# Reading substitutions in a minibinder against mouse Prolactin-2B1

The target is Prolactin-2B1 from Mus musculus.

Target sequence: TSTCAEKDATIQDSLEKLLTLTTFMSQVVSSETAKLFTEFNNQYAQGKRYNDRIPGTCHTEFFDTPVNKEQSLVRTPETLLTLVHSLLNSWTNALNHLVNEMSTMQGDTSSLISKAREIQAKFDELTTGVKIVQSMIGERDIATYSAWSGLASLQSSNEDVRCFSFYTMIRCLLRDSRKVNTYLEVIKYKMVDQNNC

Starting binder sequence: MFSMFFNFFKSDEQLRKLFEKELKKMSKESLLKLRKNMSKFTKEDLRIIAKYIGFSDKKAERLIKIHDIFMKTLEEEINK

Co-folded model of the target and the binder:
Amino acid sequence: TSTCAEKDATIQDSLEKLLTLTTFMSQVVSSETAKLFTEFNNQYAQGKRYNDRIPGTCHTEFFDTPVNKEQSLVRTPETLLTLVHSLLNSWTNALNHLVNEMSTMQGDTSSLISKAREIQAKFDELTTGVKIVQSMIGERDIATYSAWSGLASLQSSNEDVRCFSFYTMIRCLLRDSRKVNTYLEVIKYKMVDQNNC
Amino acid sequence: MFSMFFNFFKSDEQLRKLFEKELKKMSKESLLKLRKNMSKFTKEDLRIIAKYIGFSDKKAERLIKIHDIFMKTLEEEINK
């Protein structure tokens, strides 16, 4: 049963509001990351058939993450929050490199770099929101991270290797931003909508 | 956005300019949804949140003021 002993009306109201805001922010992040991916592909990936190549694995494959909403629903909110935190942690260094190295691509990269910086900032904001939620539910934080190791490929003198590396990295970023949004939606459902006390 | 709220050393005017810069980047649809979400936070909500992140009473009252600055800036941006 839900723990009606944990139902402090003032804390529950504050938690619901914070979860709703954090989930909204994750939707904005995933939407903006999709726009980044589309813009990158329009500028650099036309005719390259990168979808037909076997993309490099995402560095966050290390985590045993639910692949869809159904698998997410069987996890506890605490576990999903820790996974969200771990996913976000794993992108901090990688996003720095994405932003710093994108100017090496040919053509005008100013719009792409601007979008990447905004996404980086929003990942940091999500991390802050997730940490506050974890604190409010009393979760003892065991968030980890997976180190990203793709810098050499982003700096390759071979332009095709470099372009494919950016493509793969942004695809992975989009995948993980969508996972973060999905997990936060499930957390909100379980902690707010499903709790009928 | 959360991290901007923790810039306790910035003046009210510095924060207003920071919020204005960030809010101009958002579509009107997103601004309206943000207003709906952010306007639900009462002073008591912010004090509770501040407690759980370990803020002093002084920092909690500053957070409440920063929220007020944010909401005013957001309303101005929506009404442009």

All structures and outcomes here are computed predictions, and none has been tested by experiment.

## 1. F41V

Phe41, in a binder loop, rests against the target's Lys17, Leu18 and Leu21. With valine there, the candidate ranks far worse than the starting design, which remains the reference, the best design so far. The binder can no longer be placed with confidence. Valine is short and branched, so it probably cannot cover the surface that the flat phenyl ring does.

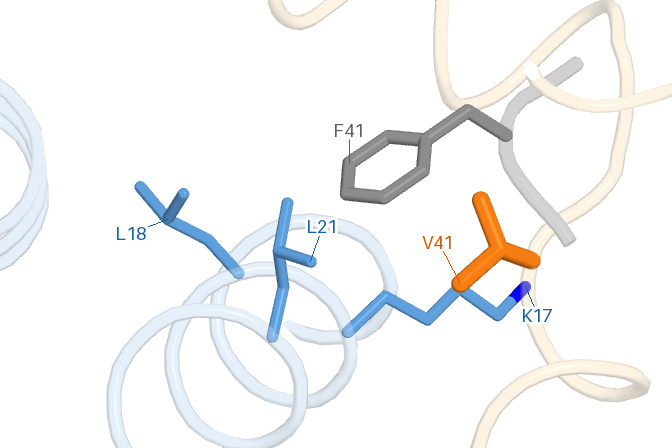
F41V beside target Lys17, Leu18 and Leu21, with the old side chain in gray, the new one in orange and target residues in blue. Here and below, any dashes link polar atoms that lie close in one sampled model; the text counts only contacts that most of the models share.

## 2. M1L and T42S

Both positions lie in binder loops. Met1 touches target Met25 and hydrogen-bonds through its backbone to Glu125, while Thr42 only grazes target Lys17. The pair is predicted to diminish binding and is dropped.

Leu1 keeps methionine's contacts and adds target Leu21, and Ser42 has no stable partner. Binder Ser3 loses its hydrogen bonds to Glu125, which may outweigh the added packing, though neither substitution can be singled out.

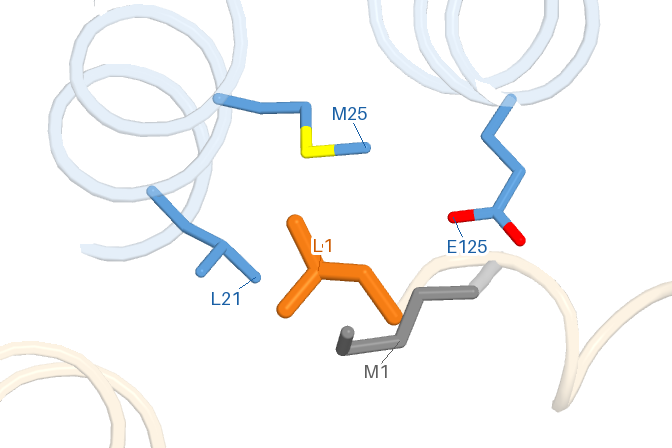
M1L with target Leu21, Met25 and Glu125.

## 3. M1L and S11N

Binder Met1, next to target Met25 and Glu125, again becomes leucine, now alongside a change at Ser11, a loop residue without lasting target contact. The ranking is essentially unchanged, and the reference stays.

Leu1 lies against target Phe24 and Met25 and keeps the backbone bond, while Asn11 remains unengaged. Binder Ser3 retains its hydrogen bonds this time, suggesting that leucine alone does not explain candidate 2.

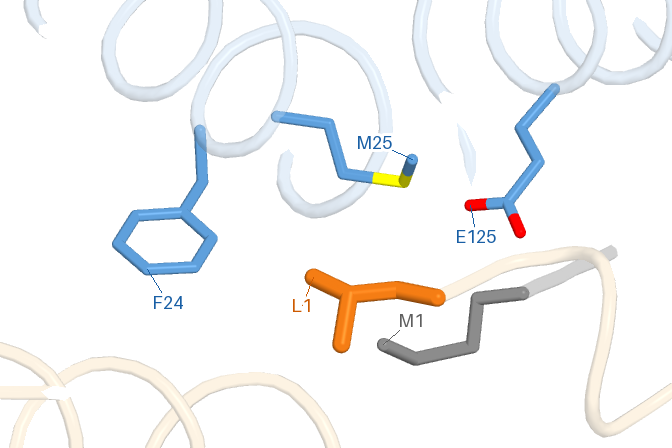
M1L with target Phe24, Met25 and Glu125.

## 4. M26Y

Met26 sits in the loop after the binder's second helix and has no consistent contact with the target. Tyrosine here ranks better, and this candidate becomes the reference.

Tyr26 reaches target Val28. A rigid aromatic ring plausibly settles on this nonpolar side chain more readily than flexible methionine does, extending the interface.

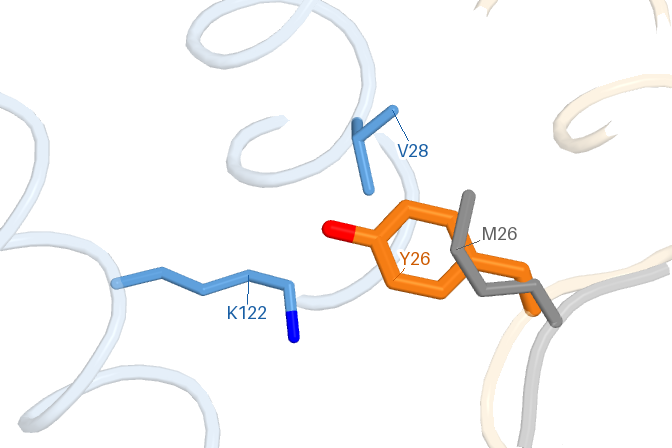
M26Y near target Val28 and Lys122.

## 5. M1P and L34M

In the reference, binder Met1 makes a backbone hydrogen bond to target Glu125, and Leu34, in the binder's third helix, touches target Phe24. The result is a slight predicted gain, and both substitutions are carried forward.

Pro1 trades the hydrogen bond for packing against target Met25, and Met34 stays on Phe24. Binder Phe5 and Tyr26 pick up target Ile132 and Met25, respectively, although binder Glu22 now approaches the like-charged Glu125. Broader nonpolar contact may explain the small benefit, which cannot be assigned to either change.

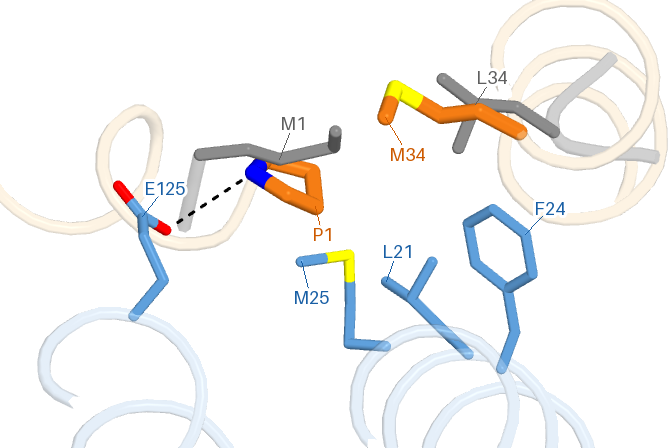
M1P and L34M with target Leu21, Phe24, Met25 and Glu125.

## 6. F5I and M34G

Phe5, in the binder's first helix, contacts target Ile132, and binder Met34 contacts target Phe24. This candidate is far inferior by the score and is set aside.

Ile5 still meets Ile132, but Gly34 hardly reaches Phe24. Glycine removes the side chain and tends to destabilize helices, making it the likelier cause, though it is not tested alone.

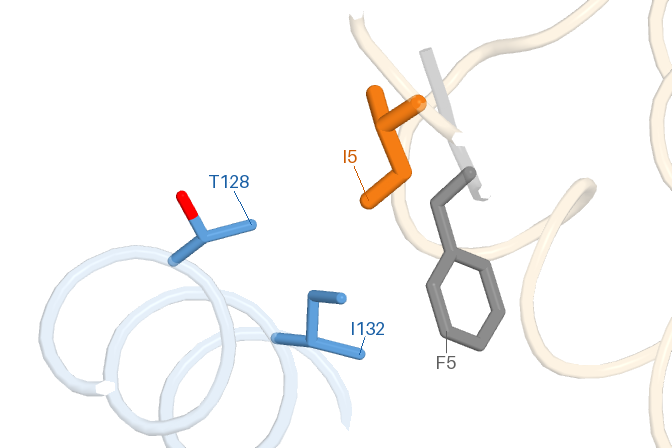
F5I beside target Thr128 and Ile132.

## 7. S3K and Y52E

Binder Ser3 bonds through its backbone to target Glu125. Tyr52, in the binder's fourth helix, lies across target Ile11, Ser135 and Met136. The candidate ranks about level with the reference and is not adopted.

Lys3 keeps the backbone bond and also leans on Glu125, whereas Glu52 retains only Met136. Either the tyrosine's wider coverage matters little, or lysine near an acidic residue offsets its loss.

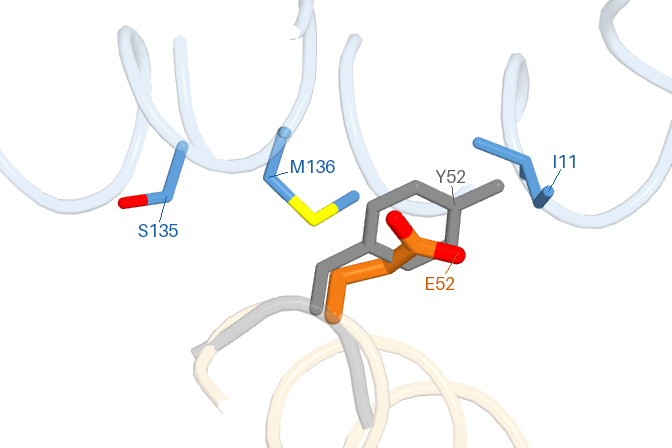
Y52E with target Ile11, Ser135 and Met136.

## 8. I49W and Y52D

On the binder's fourth helix, Ile49 touches target Met136, and Tyr52 covers target Ile11, Ser135 and Met136. Replacing both brings a large predicted loss, so the reference holds.

The binder takes a different pose. Trp49 lies against target Leu18, Leu21 and Met25 and hydrogen-bonds to Thr22, while Asp52 meets target Ile132. Tryptophan may be too bulky for the original fit, and aspartate, a poor helix former, may contribute.

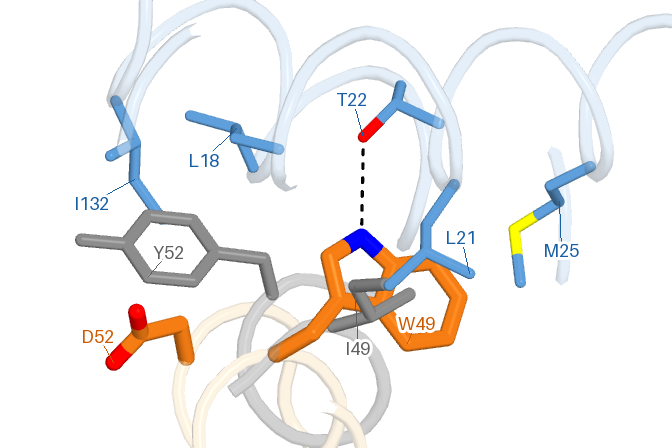
I49W and Y52D with target Leu18, Leu21, Thr22, Met25 and Ile132, the old binder overlaid on the new pose.

## 9. S3Y and D45Y

Binder Ser3 offers its backbone to target Glu125. Asp45, in the binder's fourth helix, hydrogen-bonds to target Ser14 and forms a salt bridge with Lys17, close to the target's acidic Asp13. With tyrosine at both positions, the candidate ranks far worse and is discarded.

No reliable pose emerges. Since position 3 bonds through its backbone, the likelier problem is a bulky ring displacing the compact polar contacts of Asp45.

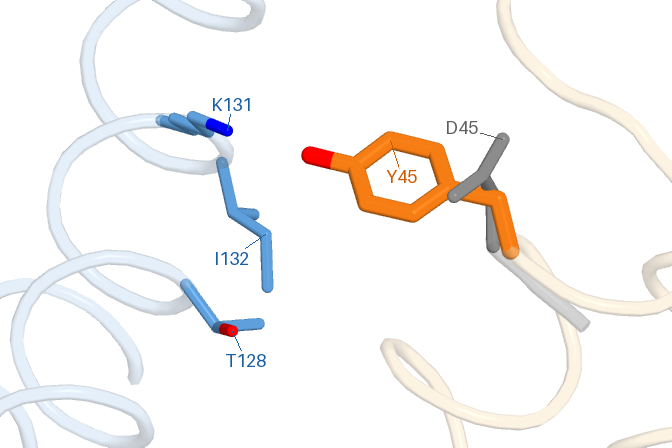
D45Y with target Thr128, Lys131 and Ile132, the old binder overlaid on the new pose.

## 10. Y26F and F41V

These binder loop residues touch separate patches: Tyr26 meets target Met25, Val28 and Lys122, and Phe41 meets target Lys17, Leu18 and Leu21. The substitutions are predicted to diminish binding sharply, and neither is kept.

The binder's placement is uncertain. F41V alone has the same effect in candidate 1, so this result says little about removing the hydroxyl of Tyr26.

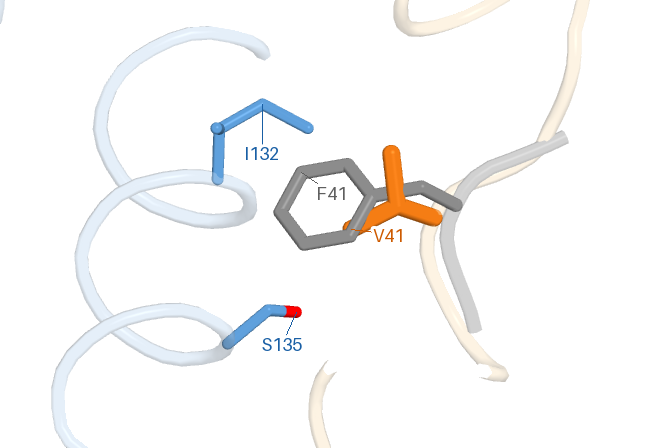
F41V with target Ile132 and Ser135, the old binder superimposed on the new pose.

## 11. I48E

Ile48, in the binder's fourth helix, rests on target Thr10. Glutamate here is far inferior by the score, leaving the reference in place.

There is no trustworthy pose to inspect. A charge may be costly where a nonpolar side chain was packed, but the modest contact with Thr10 does not by itself explain so large an effect.

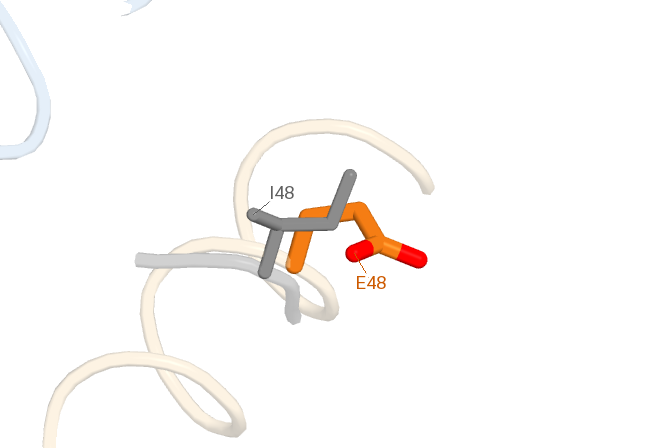
I48E with the old binder overlaid on the new pose and no target residue near enough to draw.

## 12. I48L and I49L

Binder Ile48 and Ile49 touch target Thr10 and Met136, respectively. Turning both into leucine produces a large predicted loss, and the isoleucines stay.

The complex has no dependable arrangement. Leucine preserves size and nonpolar character but moves the branch point, so shape seems to matter at one or both positions, perhaps for the binder's own packing too.

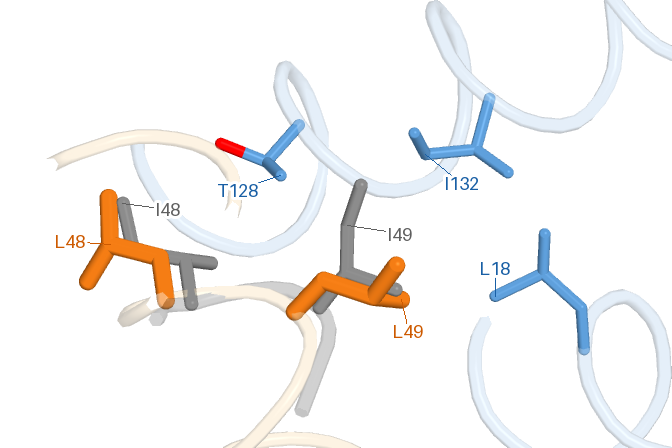
I48L and I49L with target Leu18, Thr128 and Ile132, the old binder superimposed on the new pose.

## 13. F41Y

This substitution adds a hydroxyl to binder Phe41, the ring lying on target Lys17, Leu18 and Leu21. The candidate ranks far below the reference and is dropped.

Its docking is uncertain. An aromatic ring is evidently not sufficient: the hydroxyl may crowd the site or be buried without a hydrogen-bond partner.

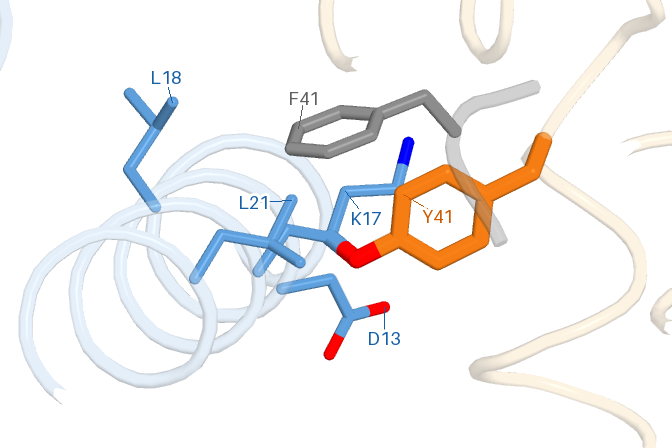
F41Y among target Asp13, Lys17, Leu18 and Leu21.

## 14. S3Y and K40E

Binder Ser3 has a backbone bond to target Glu125. Lys40, in the binder's third helix, touches target Lys17 and also bonds to it through the backbone. The ranking hardly moves, and the reference is retained.

Tyr3 rests against Glu125 without the hydrogen bond. Glu40 keeps both interactions with Lys17 but gains no salt bridge, so charge there appears secondary. The tolerance of S3Y also points toward D45Y as the problem in candidate 9.

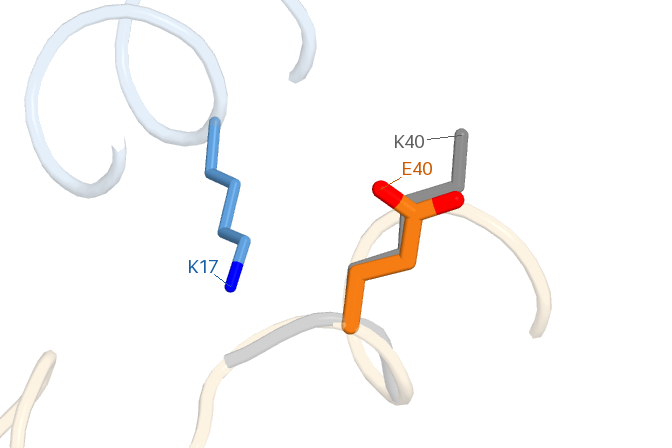
K40E beside target Lys17.

## 15. F41L

Leucine replaces binder Phe41 over target Lys17, Leu18 and Leu21. A large predicted loss follows, and phenylalanine is kept.

Again the binder finds no convincing placement. Leucine is nonpolar and longer than valine, so the site probably depends on the breadth and flatness of the ring as well as its hydrophobicity.

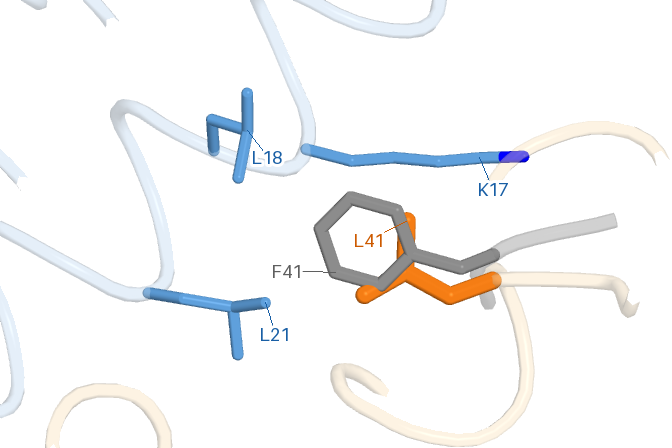
F41L with target Lys17, Leu18 and Leu21.

## 16. F6R and N37L

Phe6, in the binder's first helix, touches target Thr128. Asn37, in its third helix, only brushes target Thr20, Leu21 and Phe24. Together the substitutions are predicted to boost binding, and this candidate becomes the reference.

Arg6 keeps contact with Thr128 and adds a hydrogen bond to it. Leu37 now packs against Thr20, Leu21 and Phe24, a largely nonpolar patch that should suit leucine better than an amide. Either change, or both, could supply the gain.

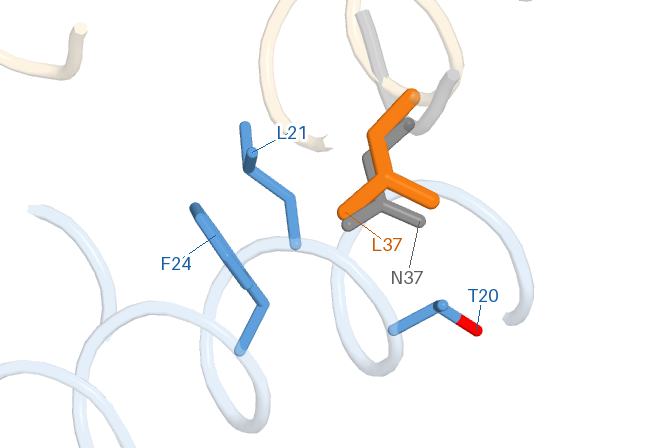
N37L with target Thr20, Leu21 and Phe24.

## 17. F41Q

In the new reference, binder Phe41 still covers target Lys17, Leu18 and Leu21. Glutamine in its place ranks far worse and is rejected.

The pose is too uncertain to yield contacts. A flexible polar amide is presumably a poor partner for the target's leucines, consistent with a site that prefers an unmodified phenyl ring.

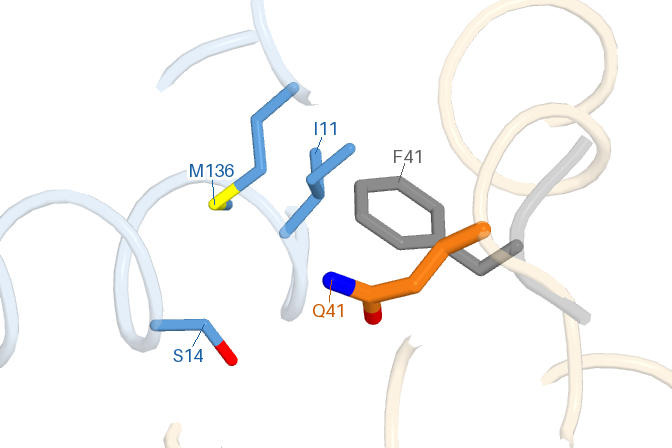
F41Q with target Ile11, Ser14 and Met136, the old binder overlaid on the new pose.

## 18. K33Y and D45N

Lys33, in the binder's third helix, lies against target Phe24. Binder Asp45 bonds to target Ser14 and pairs with Lys17, near the like-charged Asp13. By the score this candidate is comparable to the reference, which stays.

Tyr33 remains on Phe24. Asn45 gives up the salt bridge but hydrogen-bonds to Asp13, Ser14 and Lys17. Those bonds and relief from repulsion may compensate, suggesting that a small polar group matters more here than a charge.

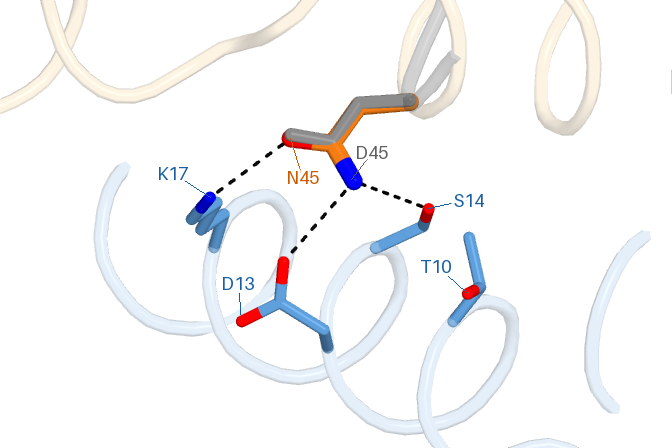
D45N with target Thr10, Asp13, Ser14 and Lys17.

## 19. F2N and S3N

Phe2, in the binder's first helix, spans target Leu21, Thr22, Met25, Glu125, Thr128 and Gly129. Its backbone bonds to Glu125, as does neighboring Ser3. The double substitution is far inferior by the score and is not kept.

Asn2 holds only Met25, and Asn3 scarcely reaches Glu125. A new salt bridge from binder Arg6 to Glu125 does not make up the difference. Because other candidates tolerate changes at position 3, loss of the Phe2 ring is the likelier cause.

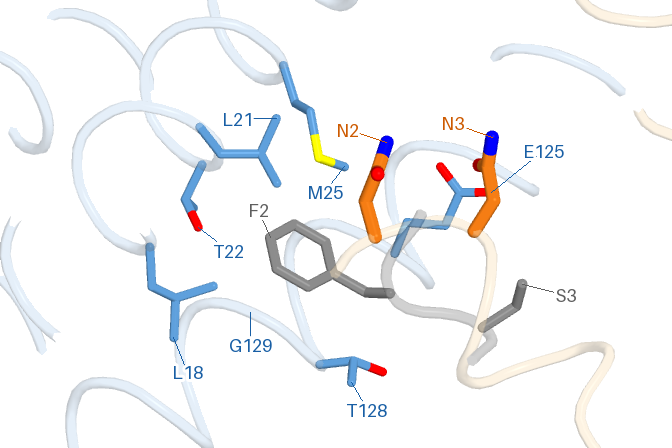
F2N and S3N with target Leu18, Leu21, Thr22, Met25, Glu125, Thr128 and Gly129.

## What the predictions favor

Candidate 16 is the best overall. It carries M1P, F6R, M26Y, L34M and N37L, ranks far better than the start and has a confidently predicted interface.

Final binder sequence: PFSMFRNFFKSDEQLRKLFEKELKKYSKESLLKMRKLMSKFTKEDLRIIAKYIGFSDKKAERLIKIHDIFMKTLEEEINK

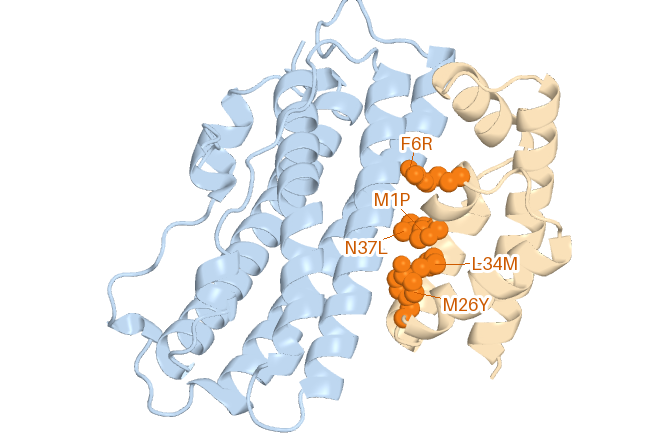
The final complex, with the target in pale blue, the binder in pale orange and side chains that differ from the start as orange spheres.

The predictions favor a binder that covers the nonpolar helical surface around target Leu21, Phe24 and Met25 and reaches across to Glu125 through Met136. The clearest requirement is phenylalanine at binder position 41, where valine, leucine, tyrosine and glutamine all bring large predicted losses. Binder Phe2 appears to be another anchor, bridging the target's helices.

Around these anchors, the favored binder has tyrosine at 26 to reach target Val28. Paired substitutions also support leucine at 37, methionine at 34 against target Phe24, proline at 1 and arginine at 6 to bond with target Thr128. The binder's fourth helix does best with isoleucines at 48 and 49 and a compact polar residue, aspartate or asparagine, at 45 facing target Ser14 and Lys17. Binder positions 3, 33, 40 and 52 seem more permissive.

The predictions argue against replacing either anchoring phenylalanine or placing glutamate at 48. With less certainty, since each comes with another substitution, they also disfavor glycine at 34 and bulky aromatic side chains at 45 or 49.